Shaping a nanobody against a phosphoserine phosphatase

The starting design is a 126-residue nanobody that lies across helices, strands and loops of its target, a phosphoserine phosphatase from unclassified Elusimicrobiota. All structures and binding changes here come from computation, with nothing measured in the lab.

Target, possibly one domain of the enzyme: MTLRLKDRGCRNKELLVRNPIPSTLPPIPCSWAVVSDFDGTITLCDVGDSILLHFDAATKKEIEDSYAFGVNMCEWMRKVFLKLRAPKEKIQAHVLASTRLRNGFKSFPAFCAANSVPFEIASGGIDLYAEPVFSKHRLKAKSFFGKARVAGNGVKITYPFLKKNTLDDFKAHRVLRLRRLGYKVIFCGDGTTDLKAARAADKVFAAKKLFGHCRALGLKATRLKNFHQVRDFLIQEGLKAED

Starting nanobody, numbered sequentially: EVQLVESGGGLVQPGGSLRLSCAASGRTSSLGTVAWFRQAPGQEREFVAGIYWYGTKGLYADSVRGRFTNSRDNSKNTLYLQMNSLRAEDTAVYYCAAGDEYPPPRRLLDASFAYWGQGTLVTVSS

In silico complex, binder last:
Amino acid sequence: MTLRLKDRGCRNKELLVRNPIPSTLPPIPCSWAVVSDFDGTITLCDVGDSILLHFDAATKKEIEDSYAFGVNMCEWMRKVFLKLRAPKEKIQAHVLASTRLRNGFKSFPAFCAANSVPFEIASGGIDLYAEPVFSKHRLKAKSFFGKARVAGNGVKITYPFLKKNTLDDFKAHRVLRLRRLGYKVIFCGDGTTDLKAARAADKVFAAKKLFGHCRALGLKATRLKNFHQVRDFLIQEGLKAED
Amino acid sequence: EVQLVESGGGLVQPGGSLRLSCAASGRTSSLGTVAWFRQAPGQEREFVAGIYWYGTKGLYADSVRGRFTNSRDNSKNTLYLQMNSLRAEDTAVYYCAAGDEYPPPRRLLDASFAYWGQGTLVTVSS
């Protein structure tokens, strides 16, 4: 078996790696993985919208229109955050004062880590507001957020993780990749950009618009009220895997 | 892009101990797995120990189980390999590697480790 290894500054370098799988490796306790959206799913409200309203960078109607079918969320984010005029410190202070986590989430990443359950956050949100939330709640989780730079003439956003994908395709690709690795996948989400990922997942916890979309398409979903529901599902499934 | 820098290699007598460090920088928030590999002269590179970047349980090759311990400093983006009861056959260049995926242990050979350090030499000799 040849494991292809990339080396810094070298293309297509191949190295032979012996199969090191230990004969005494403990059983994998759970074959599930979790992919989750951030805004409206992990947080109760959309943090980006809260910033835009608080600093008068967008009206409520402009935000409502941004959720219309066919709107590219990441392009909306880039365009509207260029209008934001506030220092980084004031933006982040607003985030800390106004952002609430969905019940059960504060302990959920640690639960996943302790039980070898892969957990990923795939978001159209940005590091500007995700970082202070993570710091405040001491959260540690694999995550994909856009990168923001605060300047005197606005906030510039890039999404280097997307490469050429749309956000909804990227979220679905995260689910599908974990499934190809042999996991069953839970997807947690709340919005229209979550629908492709929800269709790809083995289990769906859906809030807000996503729940309605899943029902309309006959896609089975559990209403997401809190992350204890997701933890309890994993416990039930993970205890079976240890058997 | 992620950069990995190993340190802590050196010369040690059989039965001695060393602690290797792997400092990660750059886009570490999306890492899935970090592992130690080693390569002795004339040998294939082999897996030594691994951990999910945001996990708490370590995985070990049989040849090092009970002697080597992975740990992670949550605040410093640093993976450690504590190597105790070292033997001559532990002599190798040790590499830290990281990837964006969560391969199950049985699928480790299917994994792509996209990021590698330059290696640190461990010599166990009288």
């Amino acid at each position: 078996m040849t494991l292809r290894l990339k080396d810094r500054g070298c293309r297509n370098k191949e190295l032979l790696v012996r199969n090191p799988i230990p004969s005494t490796l403990p059983p994998i306790p759970c074959s599930w993985a979790v992919v989750s959206d951030f805004d409206g799913t992990i947080t109760l409200c959309d943090v980006g919208d809260s910033i835009l309203l608080h600093f008068d960078a967008a009206t409520k109607k402009e935000i409502e229109d941004s959720y219309a079918f066919g709107v590219n969320m990441c392009e909306w984010m880039r365009k509207v955050f260029l209008k934001l005029r506030a220092p980084k410190e004031k933006i982040q202070a607003h985030v800390l004062a106004s952002t609430r986590l969905r019940n059960g989430f504060k302990s959920f990443p640690a639960f996943c880590a302790a039980n070898s359950v892969p957990f990923e956050i795939a978001s159209g949100g940005i590091d500007l507001y995700a970082e202070p939330v993570f710091s405040k709640h001491r959260l540690k989780a694999k995550s994909f957020f856009g990168k923001a730079r605060v300047a005197g003439n606005g906030v510039k956003i890039t999404y280097p993780f997307l490469k050429k994908n749309t956000l909804d395709d990227f979220k679905a690709h995260r689910v599908l990749r974990l499934r190809r690795l042999g996991y069953k996948v839970i997807f947690c989400g709340d919005g229209t950009t979550d629908l492709k990922a929800a269709r790809a997942a083995d289990k769906v916890f859906a809030a807000k618009k996503l729940f309605g979309h899943c029902r309309a398409l006959g896609l089975k979903a559990t209403r997401l009220k809190n992350f204890h529901q997701v933890r309890d599902f994993l416990i039930q499934e993970g205890l079976k895997a240890e058997d | 892009e992620v950069q990995l820098v190993e340190s802590g290699g050196g010369l040690v007598q059989p039965g001695g101990s060393l602690r290797l460090s792997c400092a990660a920088s750059g886009r570490t928030s999306s890492l899935g797995t970090v592992a130690w590999f080693r390569q002795a002269p004339g040998q294939e590179r082999e897996f030594v120990a691994g951990i999910y970047w945001y996990g708490t349980k370590g995985l070990y090759a049989d040849s090092v189980r009970g002697r080597f311990t992975n740990s992670r400093d949550n605040s410093k983006n640093t993976l450690y390999l504590q190597m105790n009861s070292l033997r001559a056959e532990d002599t190798a260049v040790y590499y830290c590697a990281a990837g964006d995926e969560y391969p199950p242990p049985r699928r480790l050979l299917d994994a792509s480790f996209a990021y590698w350090g330059q290696g640190t030499l461990v010599t166990v000799s009288s």

In CDR1, S29 forms a backbone hydrogen bond with target S143. In CDR2, Y54 rests against target K140, A141 and K142. CDR3 supplies a salt bridge from E101 to target R177 and sets P104 against target L181 and Y183. Each variant is compared with the reference, the best design up to that point.

Engineered into CDR3, the Y102S mutation is predicted to tighten binding. The tyrosine touches target P118, E120, K142 and L178, while serine keeps only P118 and the backbone hydrogen bond to target Y183. The nanobody shifts, with Y52 reaching target P118 and the P103 backbone bonding to target Y183, though N74 loses its bond to target K140. A smaller side chain may let the loop settle better. This variant becomes the reference.

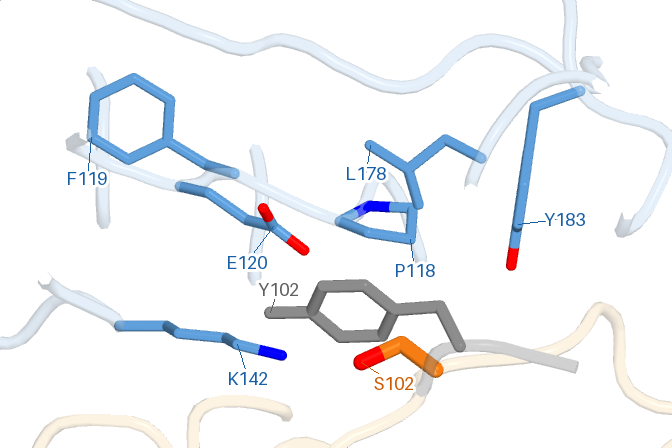
Y102S near target P118, K142 and Y183, with the old side chain gray, the new one orange and target residues blue. Only one of the repeated predictions is pictured each time, with dashes for its possible hydrogen bonds; a bond that most other predictions lack is treated as absent in the text.

Under L109D, the interface is expected to become much weaker. This CDR3 leucine lies against target N19 and I21, and with aspartate the complex cannot be modelled reliably. A charge probably suits that partly greasy spot poorly.

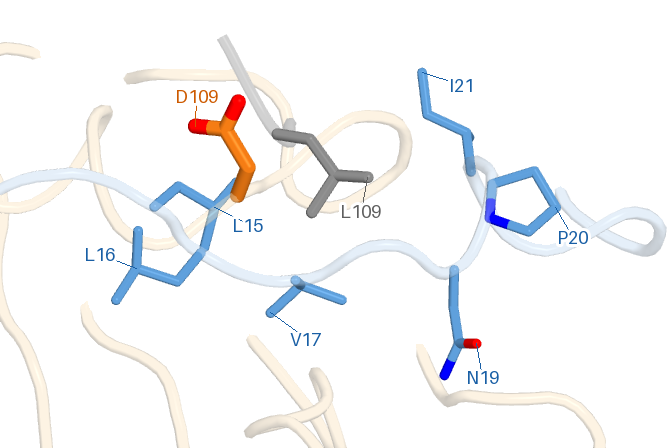
L109D overlaid on the reference pose, near target N19 and I21.

The Y54E/P104I/L109F variant is predicted to be a far worse binder than the reference. It alters contacts with target K140 to K142, with L181 and Y183, and with N19 and I21, respectively. No dependable pose emerges, and the blame cannot be divided among the mutations.

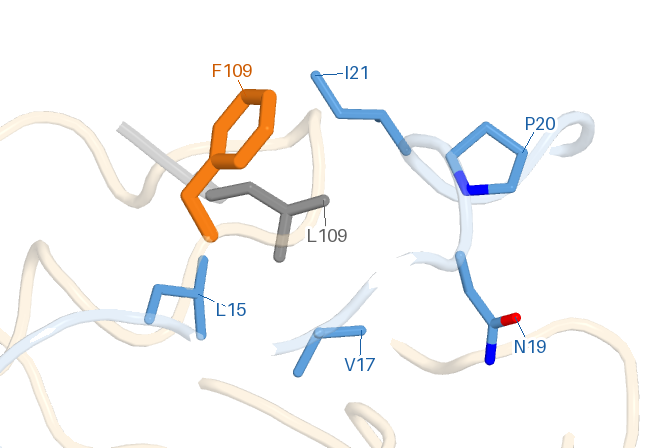
L109F overlaid on the reference pose, near target N19 and I21.

Introduced into CDR2, Y52L sharply loosens predicted binding. The tyrosine touches target S116 and P118 and hydrogen-bonds to target Y183. Leucine cannot make that bond, which may matter in this setting, although the variant's placement is too uncertain to tell.

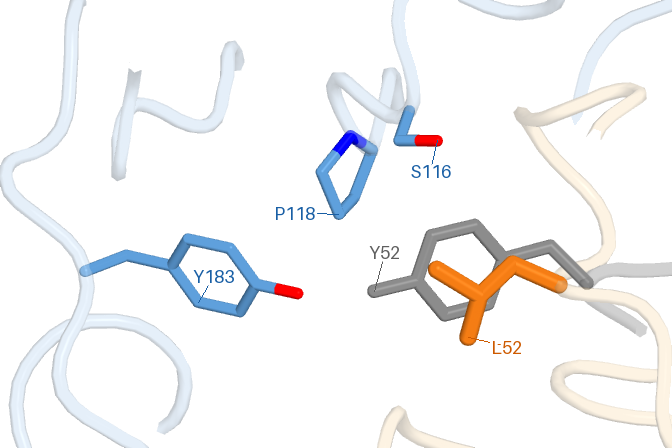
Y52L overlaid on the reference pose, near target S116, P118 and Y183.

With S29G in CDR1, the modelled interface becomes weaker. The backbone bond to target S143 survives, while elsewhere L109 gains target L3 and Y52 loses target P118. Glycine may make the loop too flexible, but the contacts offer no clear explanation.

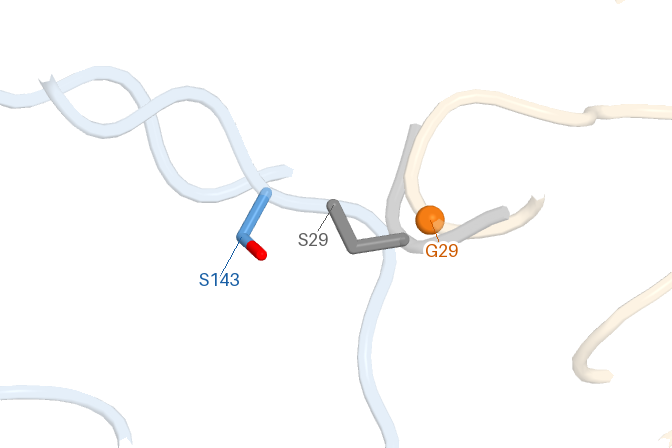
S29G beside target S143.

The L31I/R106N/S112Y variant is expected to bind less well than the reference. In CDR1, position 31 loses its faint touch on target K142. In CDR3, position 106 trades glancing contacts with target I21, L25 and I28 for others with P26, I28 and P29, and the new Y112 meets target L181. The nanobody docks differently, so no single mutation can be held responsible.

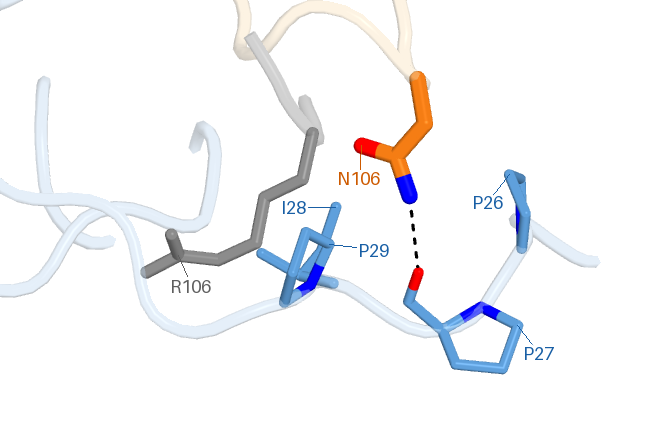
R106N near target P26, I28 and P29, with the old binder overlaid on the new pose.

Placed in CDR1, G32V is predicted to loosen binding greatly. The glycine only grazes target K142, yet valine leaves no trustworthy complex. The loop may need glycine's small size or its unusual backbone angles.

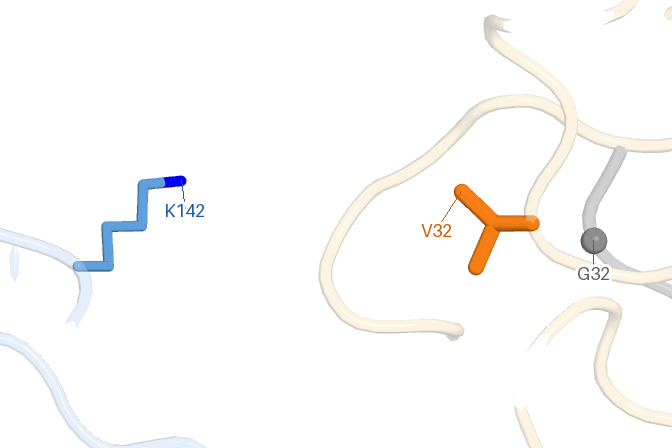
G32V beside target K142.

Under Y52L/P103L/S112N, the computed interface becomes stronger. L52 keeps the contacts with target S116 and P118 but lacks the bond to Y183. In CDR3, L103 gives up proline's backbone bond to target Y183 and merely brushes it and L181, while position 112 has no steady contact before or after. As the nanobody moves, framework F37 leaves target V17 and E101 nears the like-charged target E120.

These contacts do not explain the gain. Since Y52L alone fares badly, its effect evidently depends on one or both companions, perhaps through a reshaped CDR3. All three mutations join Y102S in the new reference.

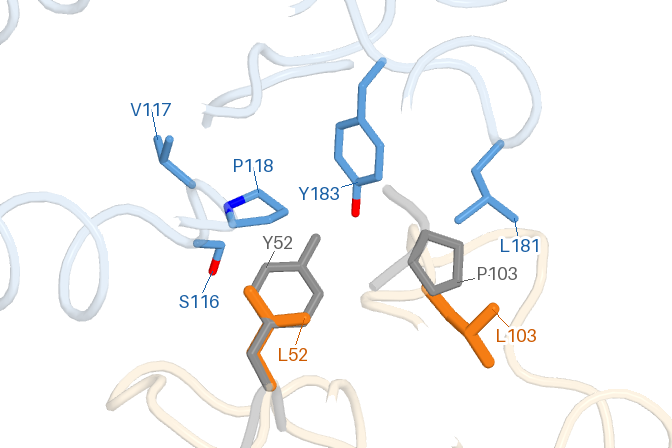
Y52L and P103L near target S116, P118, L181 and Y183, with the old binder overlaid on the new pose.

The P104G variant is predicted to be a much poorer binder. Proline nestles against target L181 and Y183, whereas glycine just skims Y183 from a shifted position. Losing the ring probably costs both nonpolar contact and loop stiffness.

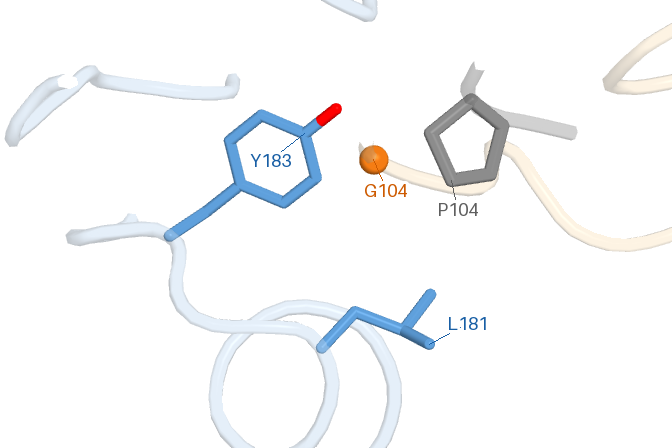
P104G beside target L181 and Y183.

Together, Y54H/G55L/P104F greatly loosen predicted binding. They replace the tyrosine lying along target K140 to K142, add bulk to a CDR2 glycine that grazes target A113, and enlarge the residue facing target L181 and Y183. With no credible pose, their effects cannot be separated.

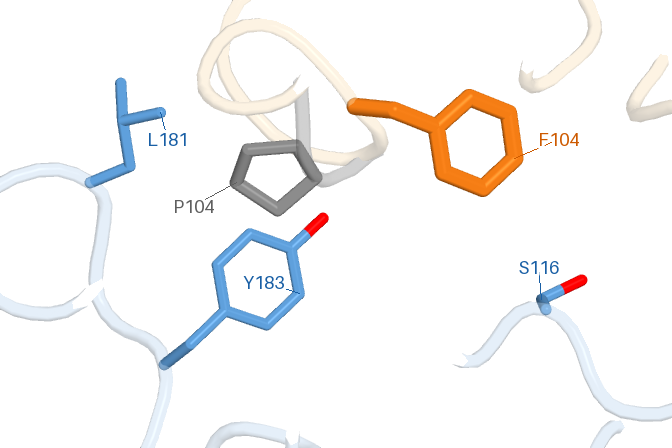
P104F overlaid on the reference pose, near target S116, L181 and Y183.

With P104L, the interface is expected to weaken. Leucine keeps target Y183 but exchanges L181 for G182 as the nanobody slides. It costs less than glycine, suggesting that nonpolar bulk helps here but cannot replace proline's shape.

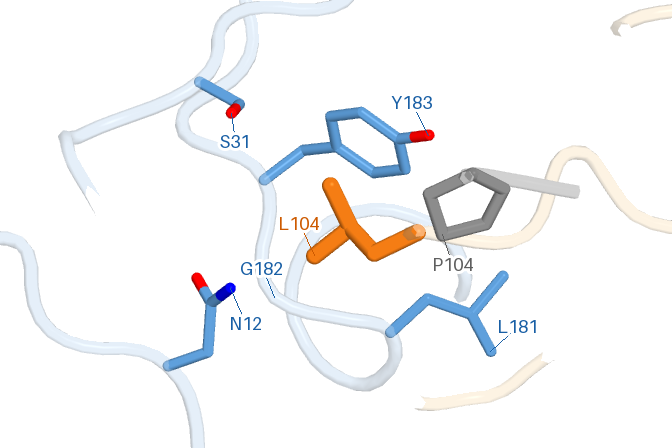
P104L beside target L181, G182 and Y183.

The S102Y reversion is modelled as a worse binder than the reference. Tyrosine keeps target P118, adds F119, K142 and L178, and hydrogen-bonds to the F119 backbone. However, the nanobody repositions and this residue's backbone bond to target Y183 disappears. Serine comes out ahead in both backgrounds despite touching less, perhaps because the ring crowds the site.

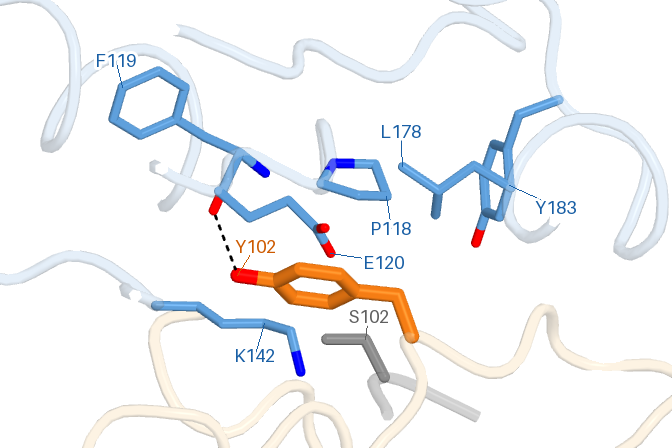
S102Y among target P118, F119, K142, L178 and Y183.

Built into the reference, Y54W/K57Y/S102L is predicted to loosen binding severely. It enlarges the ring beside target K140 to K142, replaces a CDR2 lysine that lightly touches target A113, A114 and S116, and adds bulk near target P118. Crowding is plausible, but the docking is too uncertain to implicate any one mutation.

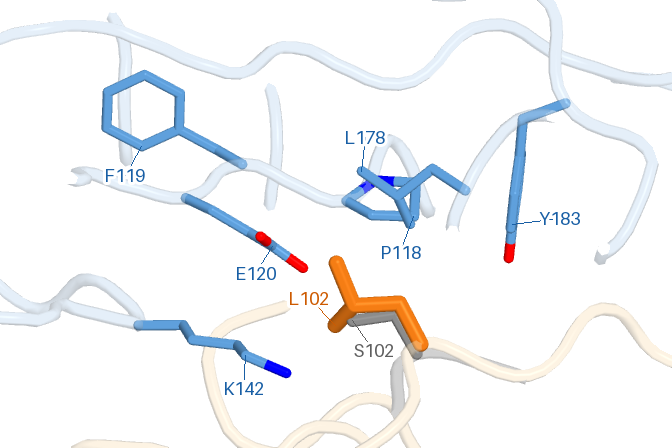
S102L overlaid on the reference pose, near target P118, K142 and Y183.

Under L103F, the predicted interface becomes far weaker. Leucine brushes target L181 and Y183, and phenylalanine only Y183. Elsewhere, N74 loses target K140 and R107 loses target L181, so the larger ring may disturb how the whole nanobody sits.

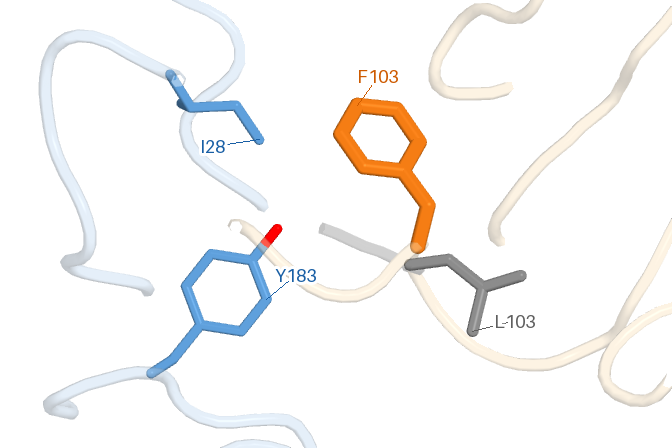
L103F near target I28 and Y183, with the old binder overlaid on the new pose.

The best design overall is Y52L/Y102S/P103L/S112N, which has a confidently modelled interface and is predicted to bind far better than the start.

Final nanobody: EVQLVESGGGLVQPGGSLRLSCAASGRTSSLGTVAWFRQAPGQEREFVAGILWYGTKGLYADSVRGRFTNSRDNSKNTLYLQMNSLRAEDTAVYYCAAGDESLPPRRLLDANFAYWGQGTLVTVSS

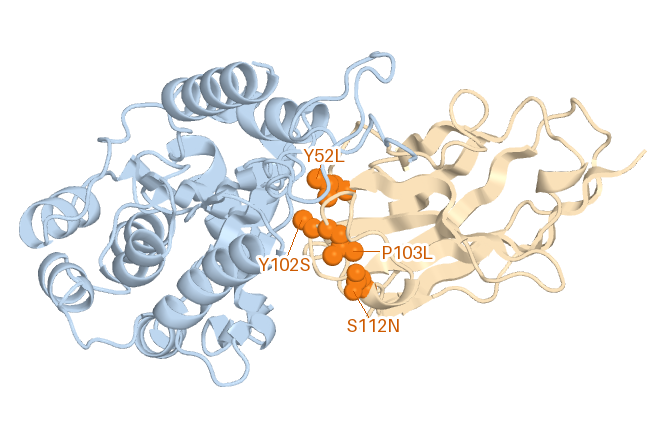
The final complex, with the target pale blue, the binder pale orange and side chains that differ from the start as orange spheres.

Against this target, the predictions favor a binder that grips the target's backbone, through S29 at target S143 and T56 at target A113, and lends its own backbone at S30 and D100 to target K142. Y54 covers target K140 to K142, though it is never varied alone. The acidic E101, also untested, pairs with target R174 and R177. CDR3 does best with a small serine at 102 beside target P118 and Y183, and proline at 104 against target L181 and Y183. Leucine at 52 suits target S116 and P118, but is favored only in the company of L103 and N112.

The predictions argue against aromatic bulk at binder positions 102 and 103, glycine at 29, valine at 32, aspartate at 109 and replacing P104. They favor loops that fit together over side chains that simply touch more of the target.